Engineer: Which surface of the target does this minibinder cover? The target is a bacterial DUF5615 domain-containing protein: MTLLFDENLSFRLVEQLADVYPHSLHVRDVGLTGQPDEEIWRYAMRQHCAIVTKDIDFYQRSMLRGAPPKDIWVRIGNATTRAIVDVLRSRFPSVQHFIAESDATFLELAPHD

The starting binder has 76 residues: QIYSPEAEKEIKKLKKKIISFIRKQRRKGKSVDEITESPELKKLAMELHNVYRKNYPDGITLLNKDFKIIRKVLAQ

Predicted starting complex, target first:
């Protein structure tokens, strides 16, 4: 299971989540910084990554094209890196099920309240 | 996922708007990529997502089958 963090998320997520998501990447790590969403989408499809983003940028692609790749939107209002880490850790069983077992193409992770 | 009758009605309405938009753009010769990047499609997709989100505030999962018709129209 490989997550690909979009540019709007901190590249530090890779190391801060390495214990739970050991194969995750940031777009910076694979030379995609500043590239159009289409190039990020194509990379994730070819490399079997699930895209993780703070914005709804890939929802319409998920709707129109399906998986692969799978797309995860982390929707937290005041989205600090700590908040993103906490959501991805606490929701790991849901993320794992979404990627590995479901026929879903898109997952929104939102705050409980 | 199970939605209220009101939500199901709005989902169907928004999907019809998306299908109509896609058909119009295809008749104009627009590519899949041009349609995907359209601001009007992004707006309709956000409206549709907001209906799904309202019914499942803790998070939502969207299935391949939920968009089968839209994808078929786009591929034509």
């Amino acid at each position: 299971m490989t997550l690909l963090f979009d540019e709007n998320l901190s590249f530090r997520l890779v190391e801060q989540l390495a214990d739970v998501y050991p194969h995750s990447l940031h777009v910076r790590d694979v030379g995609l910084t500043g590239q159009p969403d289409e190039e990020i989408w194509r990379y994730a499809m070819r490399q079997h990554c699930a895209i993780v983003t703070k914005d709804i940028d890939f929802y319409q692609r998920s709707m129109l094209r399906g998986a692969p790749p799978k797309d995860i939107w982390v929707r937290i209002g005041n989205a600090t890196t700590r908040a993103i880490v906490d959501v991805l850790r606490s929701r790991f069983p849901s993320v794992q099920h979404f990627i590995a077992e479901s026929d879903a193409t898109f997952l929104e992770l939102a705050p409980h309240d | 996922q199970i939605y209220s009758p009101e939500a199901e009605k709005e989902i169907k309405k928004l999907k019809k708007k998306i299908i109509s938009f896609i058909r119009k753009q295809r008749r104009k010769g627009k590519s899949v990529d041009e349609i995907t990047e359209s601001p009007e499609l992004k707006k309709l997709a956000m409206e549709l997502h907001n209906v799904y989100r309202k019914n499942y505030p803790d998070g939502i999962t969207l299935l391949n089958k939920d968009f089968k018709i839209i994808r078929k129209v786009l591929a034509q």

Analyst: It covers a target helix carrying Y59, Q60, R61, M63, L64 and R65, plus a nearby loop and strand running from D103 to E108. Binder helices 2, 3 and 4 supply most of the contacts. Every structure and binding outcome here comes from computation, not measurement.

Engineer: Call the best design so far the reference, and build each mutant from it. What does T36→Y + L41→Y + M46→W do?

Analyst: Predicted binding is much weaker. T36 in helix 2 and L41 in helix 3 originally touch target L64, while M46 meets target I56. Three bulky rings may crowd this face, but the mutant has no reliable pose to inspect.

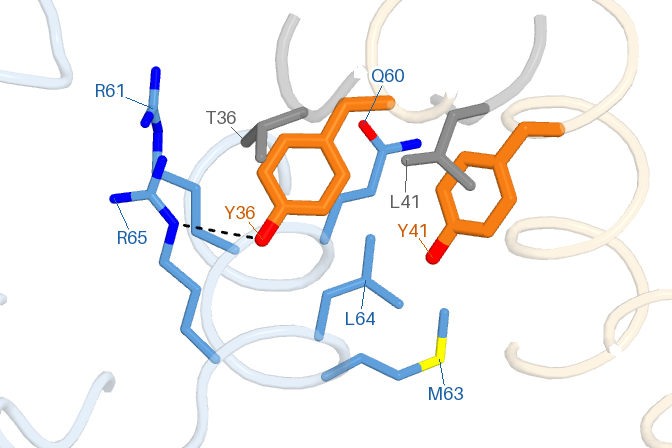
Binder T36→Y + L41→Y near target R61 and L64, with old side chains gray, new ones orange and target residues blue. Each close-up shows one of several predicted models, with close polar atoms joined by dashes; some don't hold up in repeat predictions, and the text doesn't count them.

Engineer: And E37→N, in helix 2?

Analyst: It is predicted to be harmless, though no gain, so the reference stays. A salt bridge to target R61 becomes a hydrogen bond, suggesting that a neutral polar partner can serve here.

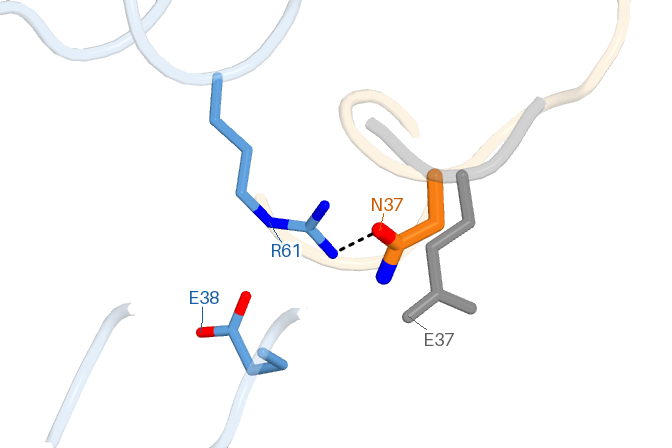
Binder E37→N with target E38 and R61.

Engineer: What about H49→R + L62→W + R71→Y?

Analyst: The modelled interaction gets much weaker. In the reference, H49 and L62 lie against target Y59 and F106, and R71 hydrogen-bonds to the backbone of target S62 and M63. The mutant cannot be placed confidently, and any of these substitutions could be responsible.

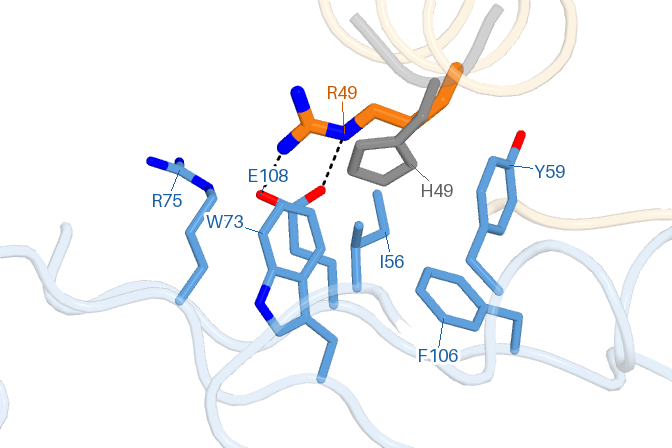
Binder H49→R among target Y59, W73, F106 and E108.

Engineer: How does L41→E + A45→R + R53→K, all in helix 3, fare?

Analyst: It is predicted to be very harmful, and no dependable pose emerges. L41 normally covers target L64, and little A45 sits against target Y59 and Q60. Putting charges there plausibly costs more than the conservative lysine does.

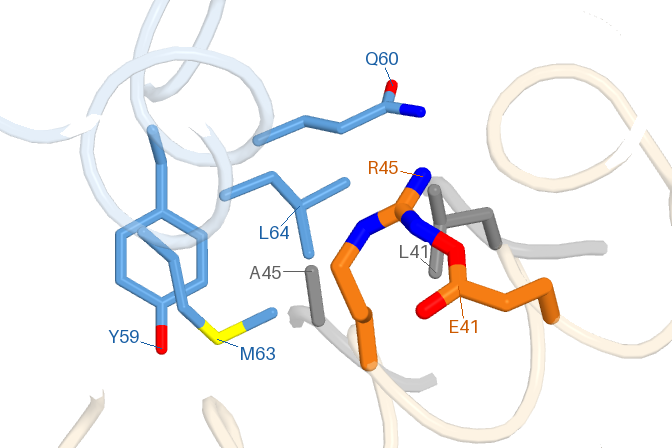
Binder L41→E + A45→R beside target Y59, Q60, M63 and L64.

Engineer: What happens with N64→T, in helix 4?

Analyst: Predicted binding is about unchanged, and the substitution is not kept. Threonine adds hydrogen bonds to target D103, but binder H49 and I60 lose packing against target I56 and E108, respectively. These changes may cancel.

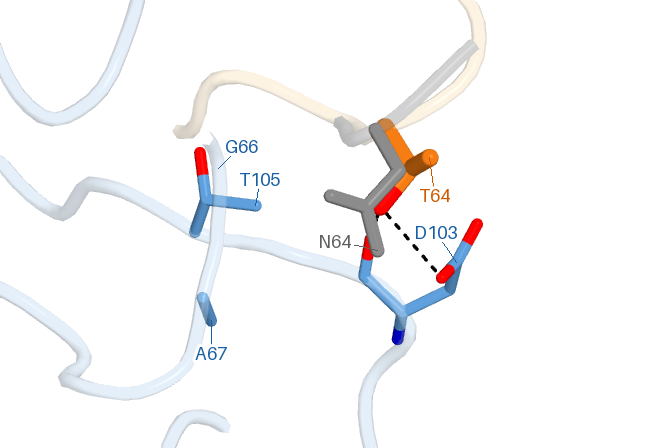
Binder N64→T near target D103 and T105.

Engineer: And N50→D, in helix 3?

Analyst: The modelled interaction gets stronger, making this the reference. Neither side chain touches the target steadily, so direct contacts don't explain it. The effect may be indirect: binder F67 now reaches target Y59, and binder I70 reaches target M63.

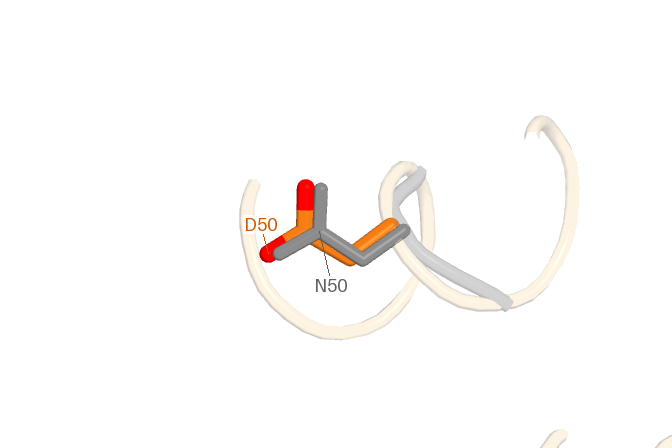
Binder N50→D, with no target residue near enough to draw.

Engineer: What comes of A45→I + L62→F + F67→R?

Analyst: Predicted binding is far weaker, with no trustworthy pose. A45 and F67 both rest on target Y59 and M63 in the reference, and L62 touches target L107. Enlarging two side chains while swapping a ring for a charge may spoil that hydrophobic fit.

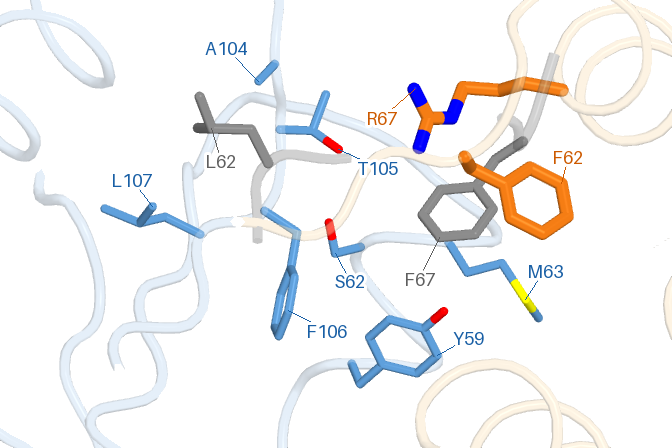
Binder L62→F + F67→R, laid onto the earlier design's pose, near target Y59, M63 and F106.

Engineer: How about R23→K + N64→Q + L74→I?

Analyst: Predicted binding is much stronger, and all three enter the reference. The pose shifts, and Q64 hydrogen-bonds to the backbone of target T105 and F106 instead of D103. Binder E37 gains a salt bridge to target R65. K23 in helix 1 has no steady contact, and I74 in helix 4 only grazes target L64. No single substitution can take the credit.

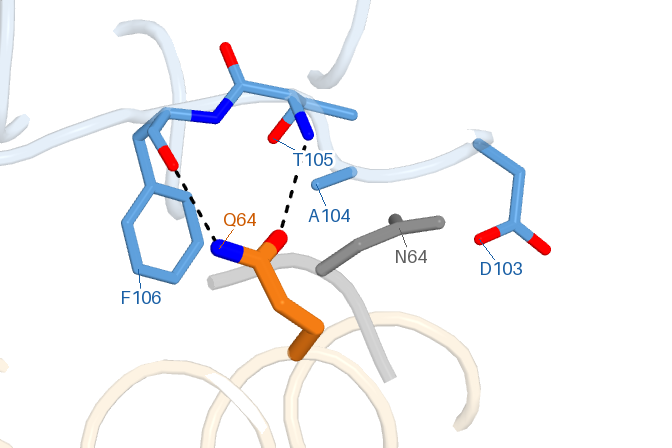
Binder N64→Q alongside target D103, A104, T105 and F106.

Engineer: What does M46→Y + Q64→L + R71→V give?

Analyst: A much weaker modelled interaction, with the binder's placement uncertain. Leucine and valine side chains cannot hydrogen-bond to the target backbone as Q64 and R71 can. Tyrosine may also fit target I56, Q60 and M63 less easily than flexible methionine.

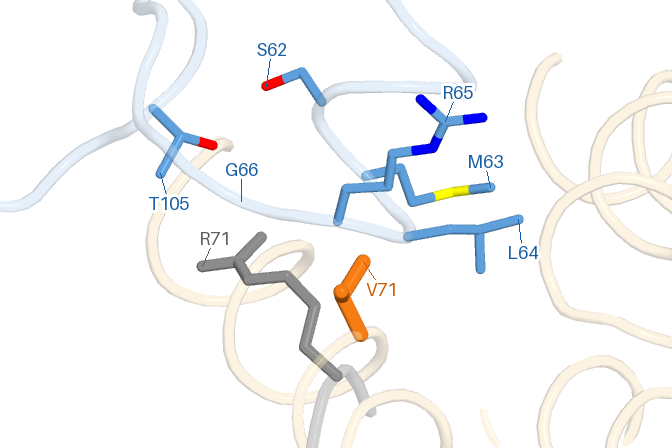
Binder R71→V beside target S62 through G66.

Engineer: And I35→L + P39→K + I60→M?

Analyst: That is predicted to be harmful, so it is dropped. In helix 4, I60 rests on target F106, whereas M60 merely brushes target E108. L35 gains a backbone hydrogen bond to target Q60, and position 39 stays out of steady contact. With further gains elsewhere, the contacts don't clearly explain the decline.

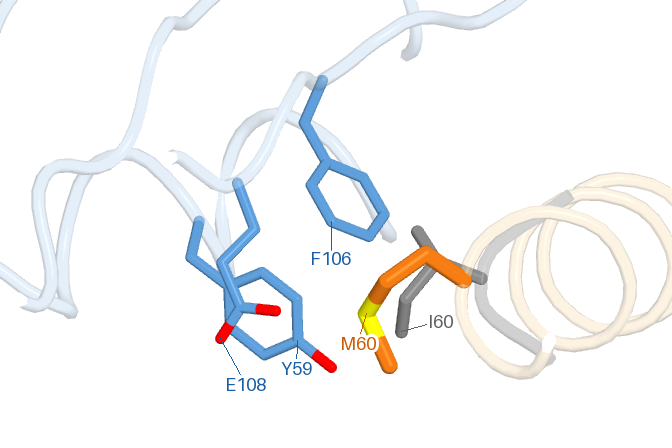
Binder I60→M with target Y59, F106 and E108.

Engineer: What about E37→K + R71→L + I74→M?

Analyst: The modelled interaction gets far weaker. E37's salt bridges to target R61 and R65 give way to a positive charge near R65, which probably repels it. L71 still touches target L64 and R65 but loses the hydrogen bond to target M63's backbone. Position 74 remains marginal.

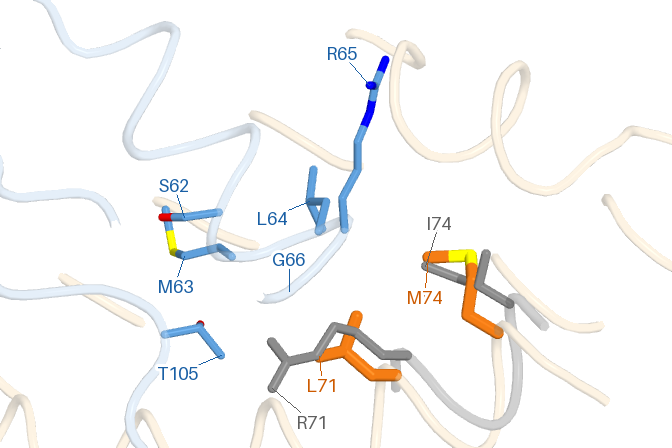
Binder R71→L + I74→M near target M63, L64 and R65.

Engineer: How does helix 3 take L41→V + M46→R + H49→E?

Analyst: Predicted binding becomes much weaker. V41 still meets target L64, but R46 only skims target Q60, where methionine also covered I56 and M63. E49 keeps the hydrogen bond to target Y59 while losing target M63. Reduced hydrophobic coverage is a likely cause.

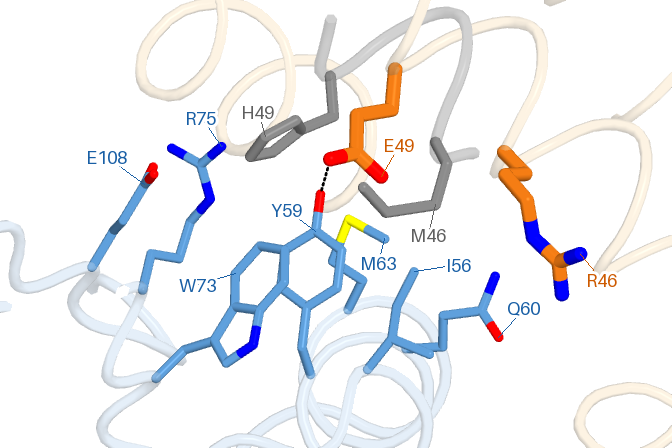
Binder M46→R + H49→E facing target I56, Y59, Q60 and M63.

Engineer: And R53→M + I60→M + Q64→N?

Analyst: This is predicted to be helpful and becomes the reference. M60 extends from target F106 across L107 and E108, N64 retains glutamine's contacts, and M53 gives up both a salt bridge to target E108 and a like charge near target R75. I60→M also appears in an earlier, rejected mutant without this packing, so its value may depend on its neighbours.

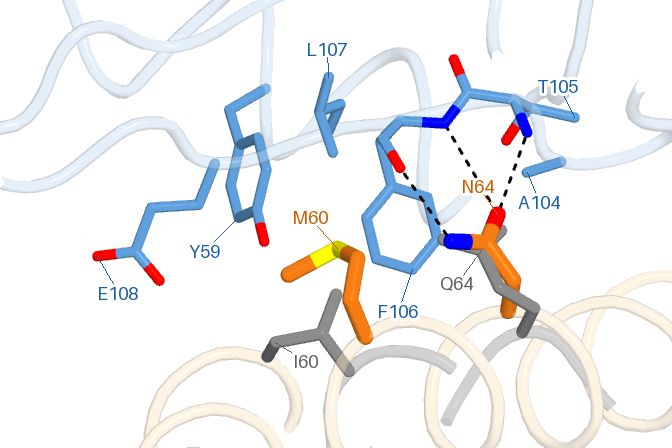
Binder I60→M + Q64→N along target A104 through E108.

Engineer: What does E37→I do alone?

Analyst: It makes predicted binding much weaker. The salt bridge to target R65 disappears, and isoleucine hardly reaches target R61. Since asparagine is tolerated in the starting design, the need may be for polar contact with these arginines more than for charge itself.

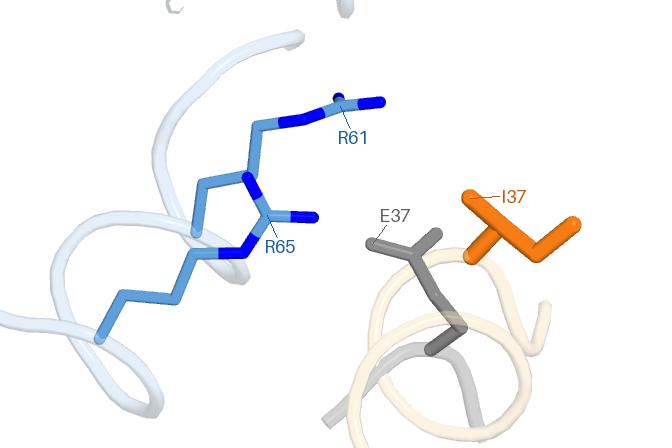
Binder E37→I with target R61 and R65.

Engineer: How about K13→R + T36→E + Y56→A?

Analyst: The combination is predicted to be very harmful. Where T36 packed against target L64 and R65, E36 adds salt bridges to target R61 and R65, but the pose shifts and binder E37 loses its own bridge. Binder positions 13 and 56 lack steady target contacts, though removing the loop tyrosine might disturb the fold.

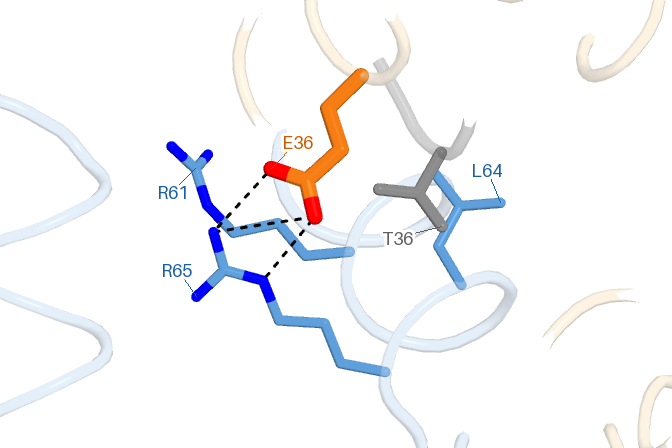
Binder T36→E near target R61, L64 and R65.

Engineer: And E37→Y + L63→F + R71→Y?

Analyst: Predicted binding is far weaker, and the pose is unresolved. Rings replace the acid paired with target R65, the leucine on target F106 and the arginine bonded to the target backbone. Lost polar contacts and crowding are both plausible.

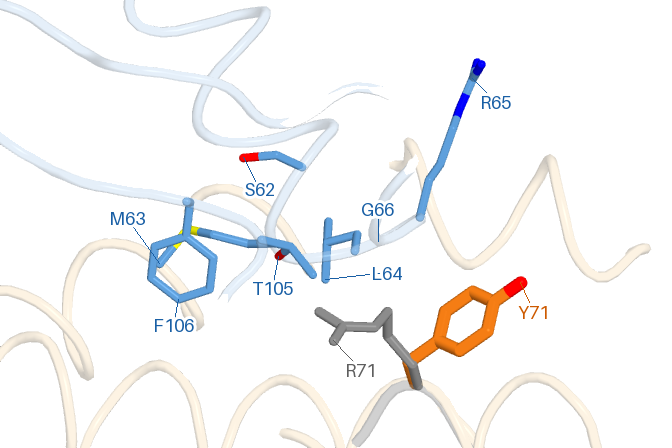
Binder R71→Y, laid onto the earlier design's pose, beside target S62 through G66.

Engineer: What happens with A45→G + L63→Y + R71→K?

Analyst: The modelled interaction gets much weaker, leaving no convincing pose. Glycine removes the methyl that touches target M63 and may loosen helix 3, while tyrosine adds bulk by target F106. Lysine keeps the charge but may not reproduce arginine's hydrogen bonds to target S62 and M63.

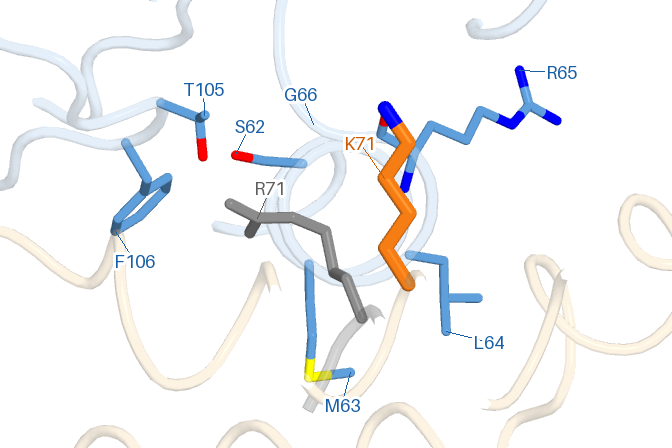
Binder R71→K near target S62, M63, L64 and R65.

Engineer: What about E37→T + N64→Q + F67→W?

Analyst: Predicted binding ends up much weaker. Q64 keeps the same partners, and W67 covers target M63, L64 and F106 as phenylalanine does. The clearest loss is the salt bridge to target R65, which short T37 scarcely reaches, although this mutant doesn't isolate that effect.

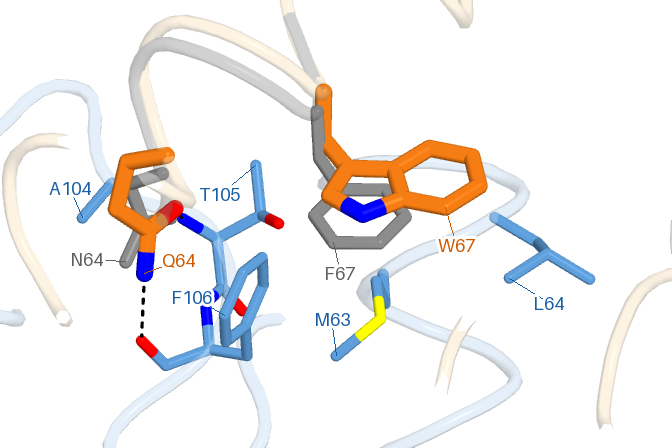
Binder N64→Q + F67→W with target M63, L64, T105 and F106.

Engineer: And L41→D?

Analyst: On its own, it is predicted to be very harmful. Packing against target L64 gives way to a hydrogen bond with target Q60, the binder shifts, and E37 loses its bridge to target R65. This position appears to need a hydrophobic side chain.

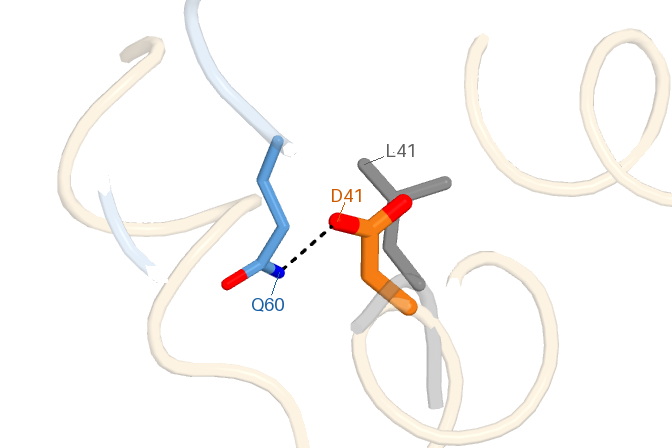
Binder L41→D near target Q60, with the old binder laid onto the new pose.

Engineer: Which design is best overall?

Analyst: The one carrying R23→K + N50→D + R53→M + I60→M + L74→I, with position 64 back to asparagine. Its interface is modelled confidently, and its predicted binding is much stronger than the starting design's: QIYSPEAEKEIKKLKKKIISFIKKQRRKGKSVDEITESPELKKLAMELHDVYMKNYPDGMTLLNKDFKIIRKVIAQ

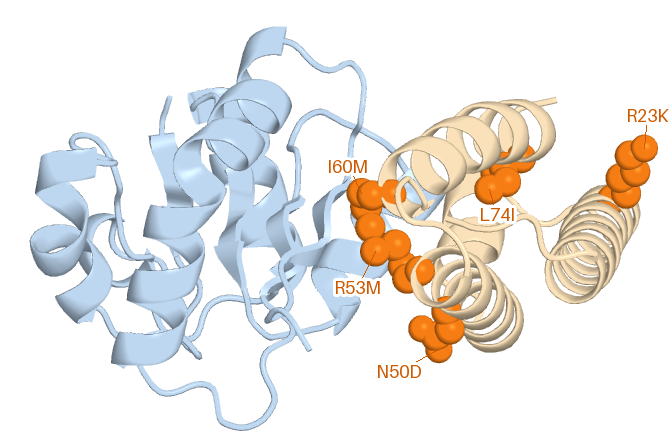
The whole final complex, with the target pale blue, the binder pale orange and side chains that differ from the start as orange spheres.

Engineer: So what does this target want from a binder?

Analyst: The predictions favor hydrophobic coverage of its helix and strand. Binder L41 sits on target L64, small A45 on target M63, and flexible M46 across target I56, Y59, Q60 and W73. Binder M60, L63 and F67 gather around target F106, with F67 also reaching the target helix.

Around that patch they favor matched polar groups. Binder E37 pairs with target R65, and in this design binder D50 and K68 pair with target R75 and D103, respectively. Binder H49 hydrogen-bonds to target Y59 and E108, while an amide at binder position 64 and arginine at 71 engage the target backbone.

The clearest things to avoid, from single substitutions, are an acid at binder position 41 and a hydrophobic residue at 37. The predictions also disfavor replacing binder A45, M46, H49 or R71, though that evidence comes only from combined substitutions.